The target is a probable glycine cleavage system H protein from Archaea.

Target sequence: MQIEGYEVPEDLYYTEDHLWVKVEDDGNVRVGMDAFGGTAAGTIEFIDLPMEDDEFEAGETFGSIESAKWVGKLTMPVTGTIIEVNSKIEDETGLIAEDPYGDGWLVLIKPSNLDEDLEKLIHGDEIKSWFERDIASR

Starting binder sequence: SEREKLRKLLIRLTEVNHIKSMFYKQQMKIAAKNLKNPKNKKAYRFAKELYKKYFTFHLKFRIQLVEVEQ

The predicted pose of the binder on its target:
């Protein structure tokens, strides 16, 4: 769907910090920054992503995105192990804003507590009202 | 001014901790090429601890710097 000019897919989960979360067919979880977050970040000066095999609990900081006037902590949406990191992002940080739901993805996670963690995320009919409220408050 | 002195200090602290964190991240990448070697596994865990430390300091000072510049 389109909300205030931003593409917001309805079949994803979202964090309050504008990360999207996609459960893939194999049960692994792909994570990126949504279209609003990518635009709000602006020109990215530094991005710090974890190593493969790093483990994090839900709510733990796993990386950062930094621009001239802003710092975004990247917060784990689900407990799990990093199994892949997007190798293009350090050289092509513009992908985060340009293709947020495709080549702009950040990490792939093997979850260890998926069902419980997903219930805490924004999903389904909640997405539209949350997104509208959040961007209006900014 | 006191604010300008703080700003210059935060710039330096942000930079130093960023450089240190990236150094230990690179040491993690080097050690990770062969983690079956016990020496490399030990080096990886050591570097990971220091990476986490300096990454946390970098973010702390970077956030404070953004607040001071506003």
């Amino acid at each position: 769907m389109q909300i205030e000019g931003y593409e917001v897919p309805e079949d994803l989960y979202y964090t309050e910090d504008h990360l999207w979360v996609k459960v893939e067919d194999d049960g692994n979880v792909r994570v990126g920054m949504d279209a609003f977050g990518g635009t709000a970040a602006g020109t990215i000066e530094f991005i710090d992503l974890p190593m493969e095999d790093d483990e994090f609990e839900a709510g733990e900081t796993f990386g950062s995105i930094e621009s001239a006037k802003w710092v975004g902590k990247l917060t784990m949406p689900v407990t799990g192990t990093i199994i892949e990191v997007n190798s293009k992002i350090e050289d092509e940080t513009g992908l985060i804003a340009e293709d947020p739901y495709g080549d702009g993805w950040l990490v792939l996670i093997k979850p260890s507590n998926l069902d419980e963690d997903l219930e805490k995320l924004i999903h389904g009919d909640e997405i539209k009202s949350w997104f509208e409220r959040d961007i209006a408050s900014r | 001014s006191e604010r300008e002195k703080l700003r210059k200090l935060l710039i330096r602290l942000t930079e130093v901790n960023h450089i240190k964190s990236m150094f230990y991240k690179q040491q993690m990448k080097i050690a990770a090429k062969n983690l079956k070697n016990p020496k490399n596994k030990k080096a990886y865990r050591f570097a990971k601890e220091l990476y986490k430390k300096y990454f946390t300091f970098h973010l702390k000072f970077r956030i404070q710097l953004v607040e001071v510049e506003q």

All structures and binding effects here are computed, not measured, and may be mistaken.

The first trial makes Y44→W/L59→V in the binder's second helix. The starting design, which serves as the current lead, has no reliable placement on the target, so neither old residue has identifiable partners. The pair is expected to hurt binding. The placement stays uncertain, and there is no telling whether the larger ring or the shorter aliphatic side chain is responsible.

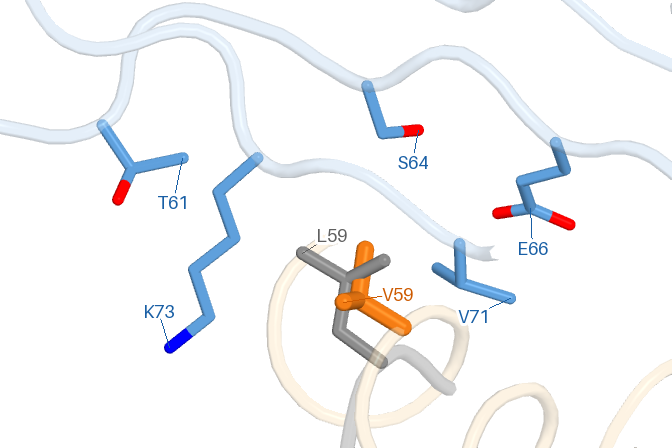
L59→V near target T61, S64, E66, V71 and K73, with the old side chain in gray, the new one in orange and target residues in blue. Each close-up shows one of several predicted models, with close polar atoms joined by dashes; the description keeps to bonds found in a majority of the models.

Trial 2 turns to the first helix with M22→N/K29→L, where the original contacts are equally unknown. These substitutions are also expected to hurt. One makes a hydrophobic position polar and the other removes a positive charge, but without a settled binding mode neither can be blamed.

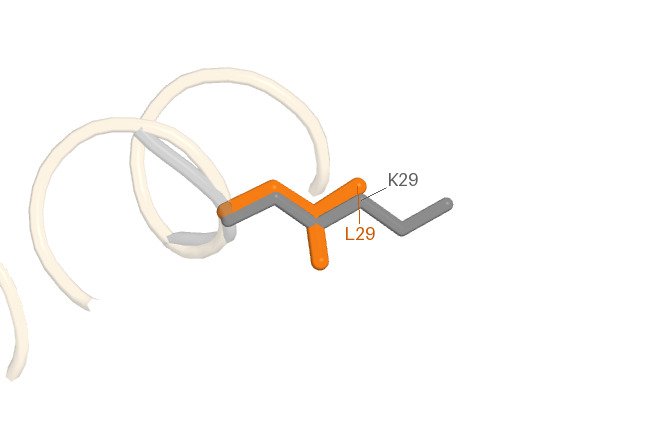
K29→L, with the old binder overlaid on the new pose and no target residue near enough to draw.

In trial 3, Y44→Q/R62→Q places glutamine at two second-helix positions with no established partners. The prediction is that this hurts. The binder gives up an aromatic ring and a positive charge, and still finds no dependable position on the target.

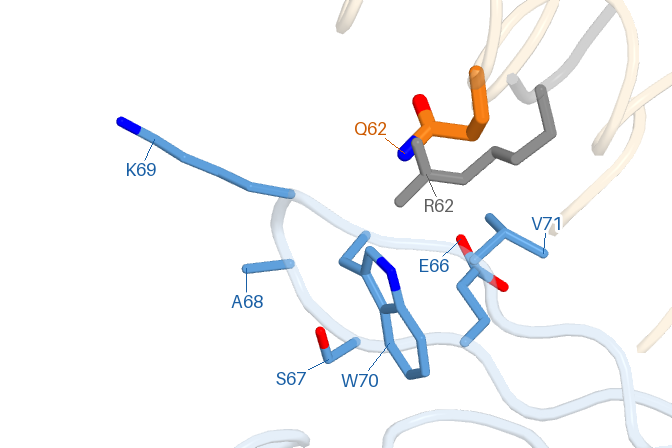
R62→Q beside target E66, S67, A68, K69, W70 and V71.

Trial 4 tests Y51→F alone, at a second-helix tyrosine whose contacts cannot yet be assigned. Predicted binding is essentially unchanged. Phenylalanine keeps the ring and drops the hydroxyl, but while the complex remains ill defined, this says little about what the hydroxyl could offer.

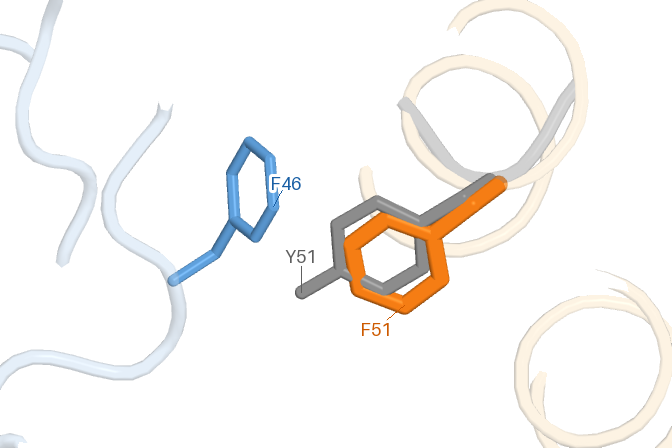
Y51→F near target F46, with the old binder overlaid on the new pose.

With L59→H, trial 5 changes another second-helix residue of unknown contacts. On its own, this substitution is expected to hurt. No clear interface emerges, though the earlier loss with valine in a pair is compatible with a preference for leucine's size and hydrophobic character here.

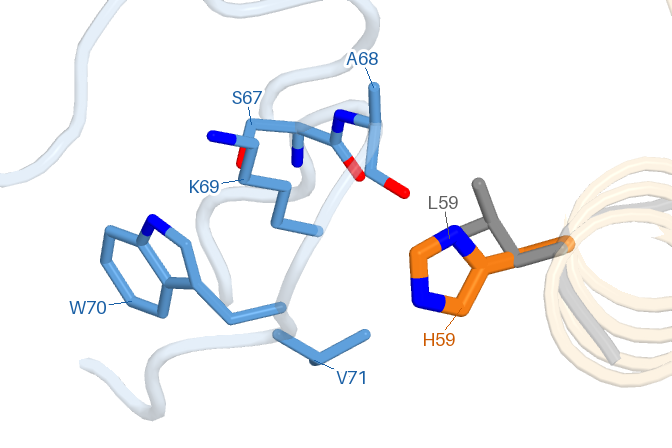
L59→H near target S67, A68, K69, W70 and V71, with the old binder overlaid on the new pose.

Trial 6 makes N34→D in a binder loop, again with no known partner for the old residue. It is expected to make little difference. The aspartate forms no consistent contact with the target, which may be why the added charge goes unnoticed.

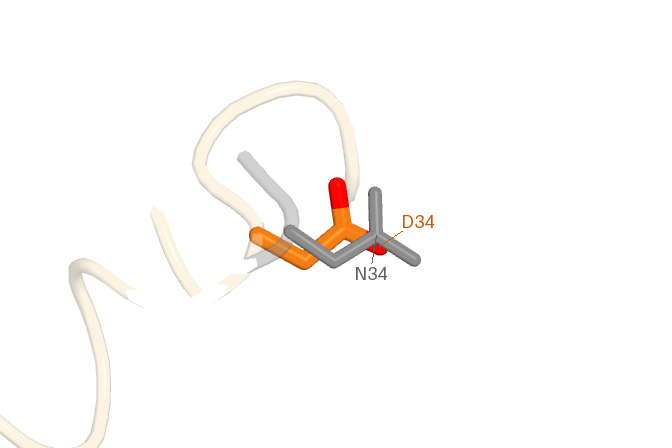
N34→D, with no target residue near enough to draw.

Trial 7 combines Y51→F/V66→A, both in the second helix and neither with assignable contacts. The expected effect is negligible, and the placement remains unresolved. A binder with no defined interface may have little to lose from trimming these side chains.

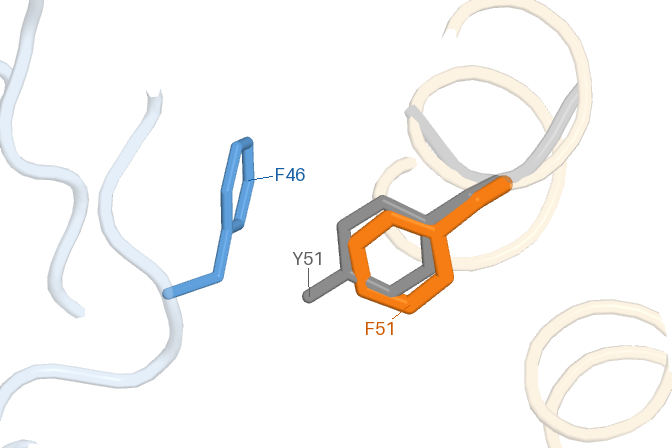
Y51→F near target F46, with the old binder overlaid on the new pose.

Trial 8 changes a residue in each helix, K25→R/F55→W, where the old partners are still undetermined. Binding is predicted to stay about level. The model does now show contacts: binder R25 forms a salt bridge with target D48, hydrogen bonds to the backbone of L49 and rests against M51. Binder W55 lies against target D48 and hydrogen bonds to it and to S64. Plausible contacts alone do not guarantee a better design, and the starting sequence remains the current lead.

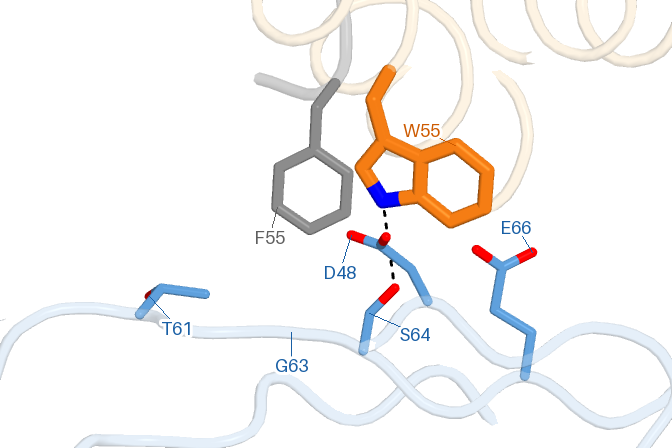
F55→W among target D48, T61, G63, S64 and E66.

Trial 9 introduces H18→Y/R62→V in the first and second helices, at positions with no defined contacts in the current lead. Together they are expected to hurt, and the binder has no trustworthy placement. Like trial 3, this removes the charge of binder R62, but each time a second substitution clouds the interpretation.

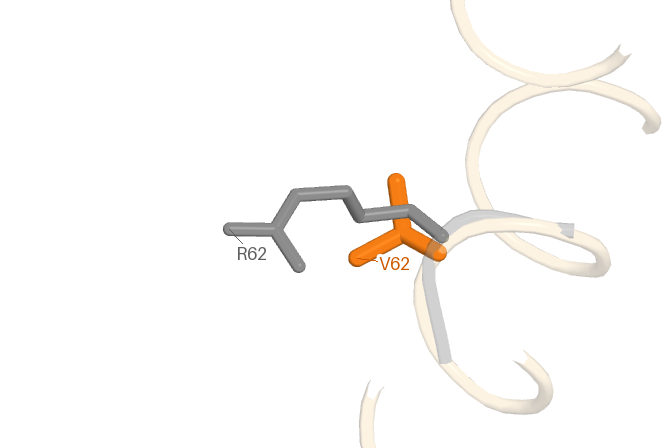
R62→V, with the old binder overlaid on the new pose and no target residue near enough to draw.

Trial 10 makes only Y44→K, replacing a second-helix tyrosine whose partners are undetermined. Lysine is expected to hurt, and the complex stays unresolved. Every variant lacking binder Y44 has fared worse, and this one isolates the position, suggesting that the tyrosine itself is useful.

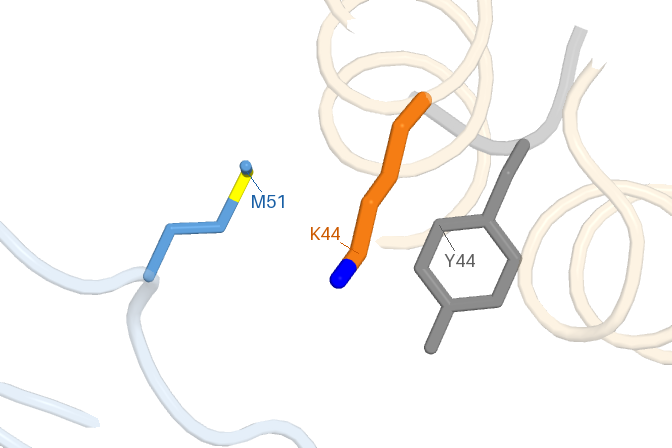
Y44→K near target M51, with the old binder overlaid on the new pose.

Trial 11 exchanges one basic residue for another in each helix, K29→R/R62→K, neither having assigned contacts beforehand. The exchange is expected to help, and the variant becomes the current lead. Binder R29 now lies against M51 in a target loop, while binder K62 hydrogen bonds to the backbone of target S67 and leans on V71. Both side chains offer a hydrocarbon stretch for packing and a charged tip, so their different lengths and shapes may explain the better fit. Their individual contributions cannot be separated.

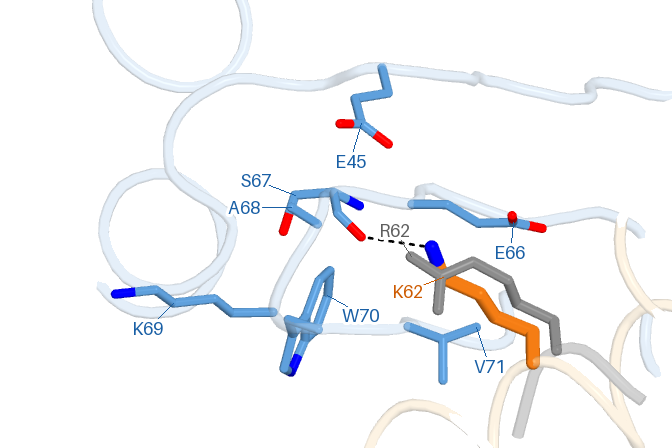
R62→K alongside target E45, E66, S67, A68, K69, W70 and V71.

Building on that design, trial 12 makes H18→I in the first helix, where the histidine sits against F46 on a target strand. No appreciable change in binding is expected. Isoleucine touches the same ring, while binder M28 gains contact with target M51 and binder K62 with target E66. Either side chain appears able to cover F46, and the histidine stays.

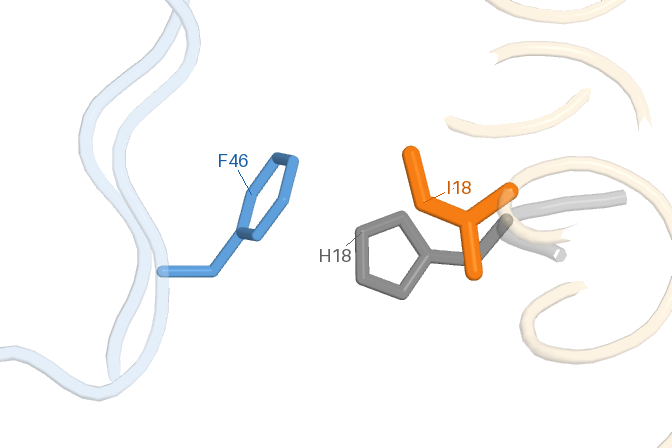
H18→I next to target F46.

Trial 13 tries M22→R, at a first-helix methionine that only grazes target D48. The predicted result is a draw. Arginine forms a salt bridge with target D48 and lies against F46, and binder K25 picks up contact with target M51. The cost of stripping water from charged groups may cancel the gain, and the substitution is not kept.

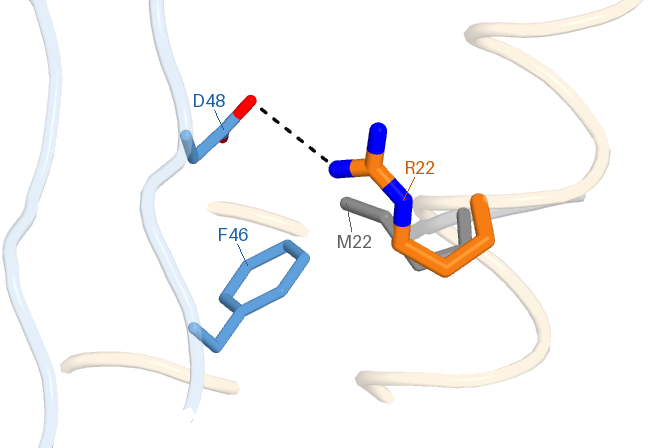
M22→R near target F46 and D48.

In trial 14, F55→M replaces a second-helix ring that rests on target D48, G63 and S64. This substitution is expected to help and is carried into the current lead. Methionine contacts target F46 and D48, and nearby binder L59 now reaches target S64. A slim, flexible side chain may let the helix settle more closely onto the target's strands. That would fit the lack of gain with bulky tryptophan, although it was tested in a pair and in the starting design.

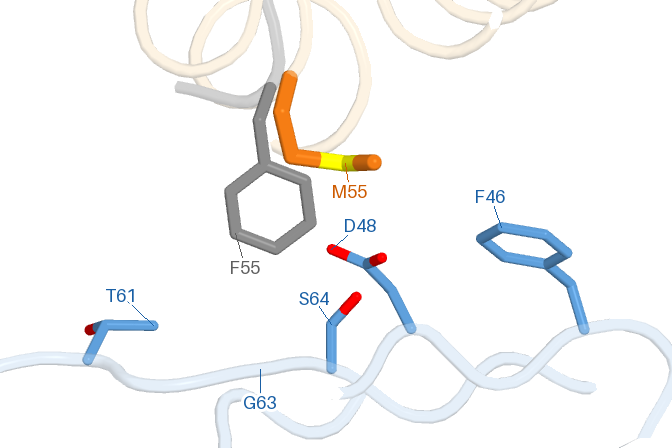
F55→M among target F46, D48, T61, G63 and S64.

Trial 15 makes K62→I/V66→A toward the end of the second helix. In the current lead, binder K62 forms a salt bridge with target E45 and touches V71, while binder V66 meets target K69. The pair is expected to hurt badly, and the binder loses its defined placement. Removing a charge pair while shrinking a neighboring hydrophobic side chain probably loosens this end of the interface. Alanine was tolerated in trial 7, which points toward the lysine, but that design had no settled interface to disrupt.

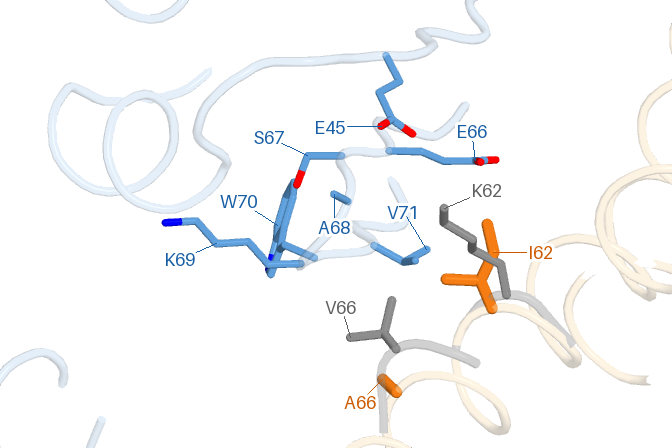
K62→I/V66→A near target E45, E66, S67, A68, K69, W70 and V71, with the variant overlaid on the earlier design's pose.

Trial 16 makes Y51→M, where the binder's tyrosine both lies against target D48 and hydrogen bonds to it. Predictions say this hurts severely, and the binding mode again becomes uncertain. Methionine has neither a flat ring nor a hydrogen bond donor for the carboxylate. Since phenylalanine was neutral in the starting design, the ring may matter as well as the hydroxyl.

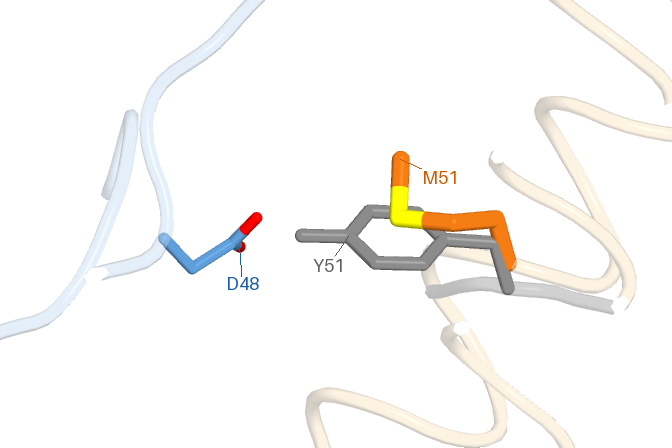
Binder Y51→M beside target D48.

Trial 17 is V66→I, at the binder valine that touches K69 in a target loop. The extra carbon is expected to help, and this variant takes over as the current lead. Isoleucine retains the contact with target K69 and also reaches W70. With the helix now in position, a slightly longer hydrophobic side chain probably covers more of the lysine's hydrocarbon portion and the adjacent tryptophan.

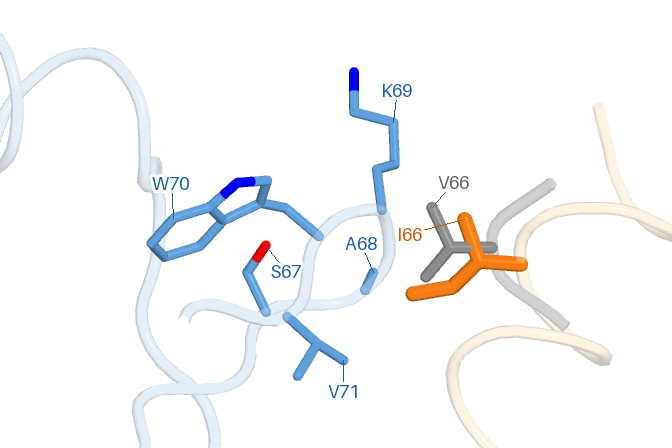
Binder V66→I near target S67, A68, K69, W70 and V71.

Trial 18 makes K48→F/Y51→H, about a turn apart on the second helix. Binder K48 has a salt bridge with target D54, and binder Y51 has its packing and hydrogen bond with target D48. The combination is expected to help greatly, and both substitutions join the current lead.

Binder F48 lies against target D54 and F56, while binder H51 preserves the hydrogen bond to target D48. Elsewhere, binder K52 and K62 gain salt bridges with target E60 and E66, respectively, and target M51 gains contact with binder M28 while losing it with K25. Aromatic packing may be worth more than the old salt bridge, and histidine, unlike methionine, supplies both a ring and a donor. Neither substitution was tested alone, so the credit belongs to the pair.

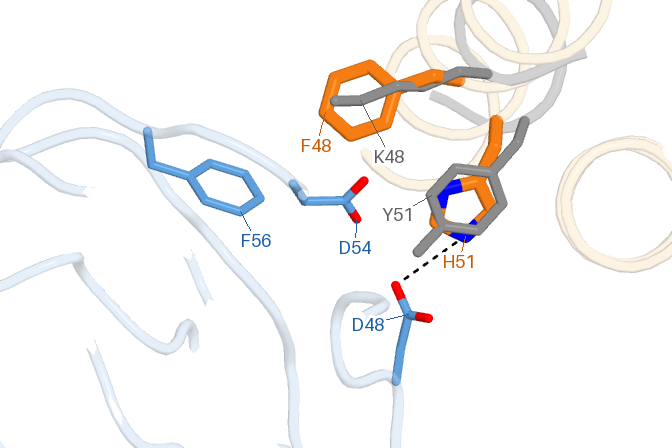
Binder K48→F/Y51→H near target D48, D54 and F56.

Trial 19 makes T56→D, at a second-helix threonine with no lasting target contact. The expected effect on binding is about nil. Aspartate finds no regular partner either, which probably explains the indifference, and the threonine is retained.

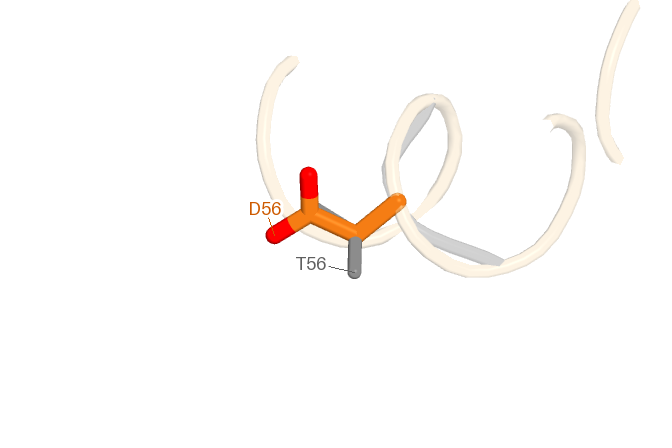
T56→D, with no target residue near enough to draw.

The best design overall is the one from trial 18, carrying K29→R/K48→F/Y51→H/F55→M/R62→K/V66→I. It is predicted to bind far better than the starting design, and its interface is modelled with confidence.

Final binder sequence: SEREKLRKLLIRLTEVNHIKSMFYKQQMRIAAKNLKNPKNKKAYRFAFELHKKYMTFHLKFKIQLIEVEQ

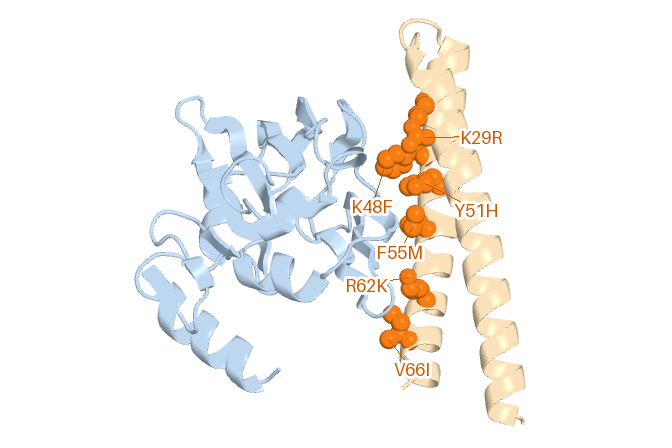
The whole final complex, with the target in pale blue, the binder in pale orange and the side chains that differ from the start as orange spheres.

The predictions favor a binder that covers this target's exposed hydrophobic side chains and offers donors and positive charges to the acidic residues among them. Target D48 is a focal point, receiving a salt bridge from binder K25, a hydrogen bond from H51 and packing from M55. Binder position 51 appears to want a ring that can donate a hydrogen bond, and position 55 a flexible hydrophobic side chain. Nearby, binder H18 covers target F46, a job isoleucine does about as well.

On one flank, binder M28, R29 and Y44 gather around target M51. The same tyrosine hydrogen bonds to target D54 and is worth keeping. The favored design also sets the aromatic binder F48 against target D54 and F56, and pairs binder K52 with target E60.

On the other flank, binder H58 hydrogen bonds to target E66, and binder K62 combines a salt bridge to that glutamate with a hydrogen bond to the backbone of target S67. Aliphatic residues supply much of the packing: binder L59 meets target S64, E66, V71 and K73, binder I63 meets target V71, and binder I66 spans target K69 and W70.

The predictions argue against methionine at binder position 51, histidine at 59 and lysine at 44. Removing the positive charge at binder position 62 also looks risky, especially with alanine at 66, though it was only tested in pairs. An extra salt bridge from binder position 22, or a negative charge at the noncontacting positions 34 and 56, is expected to add little.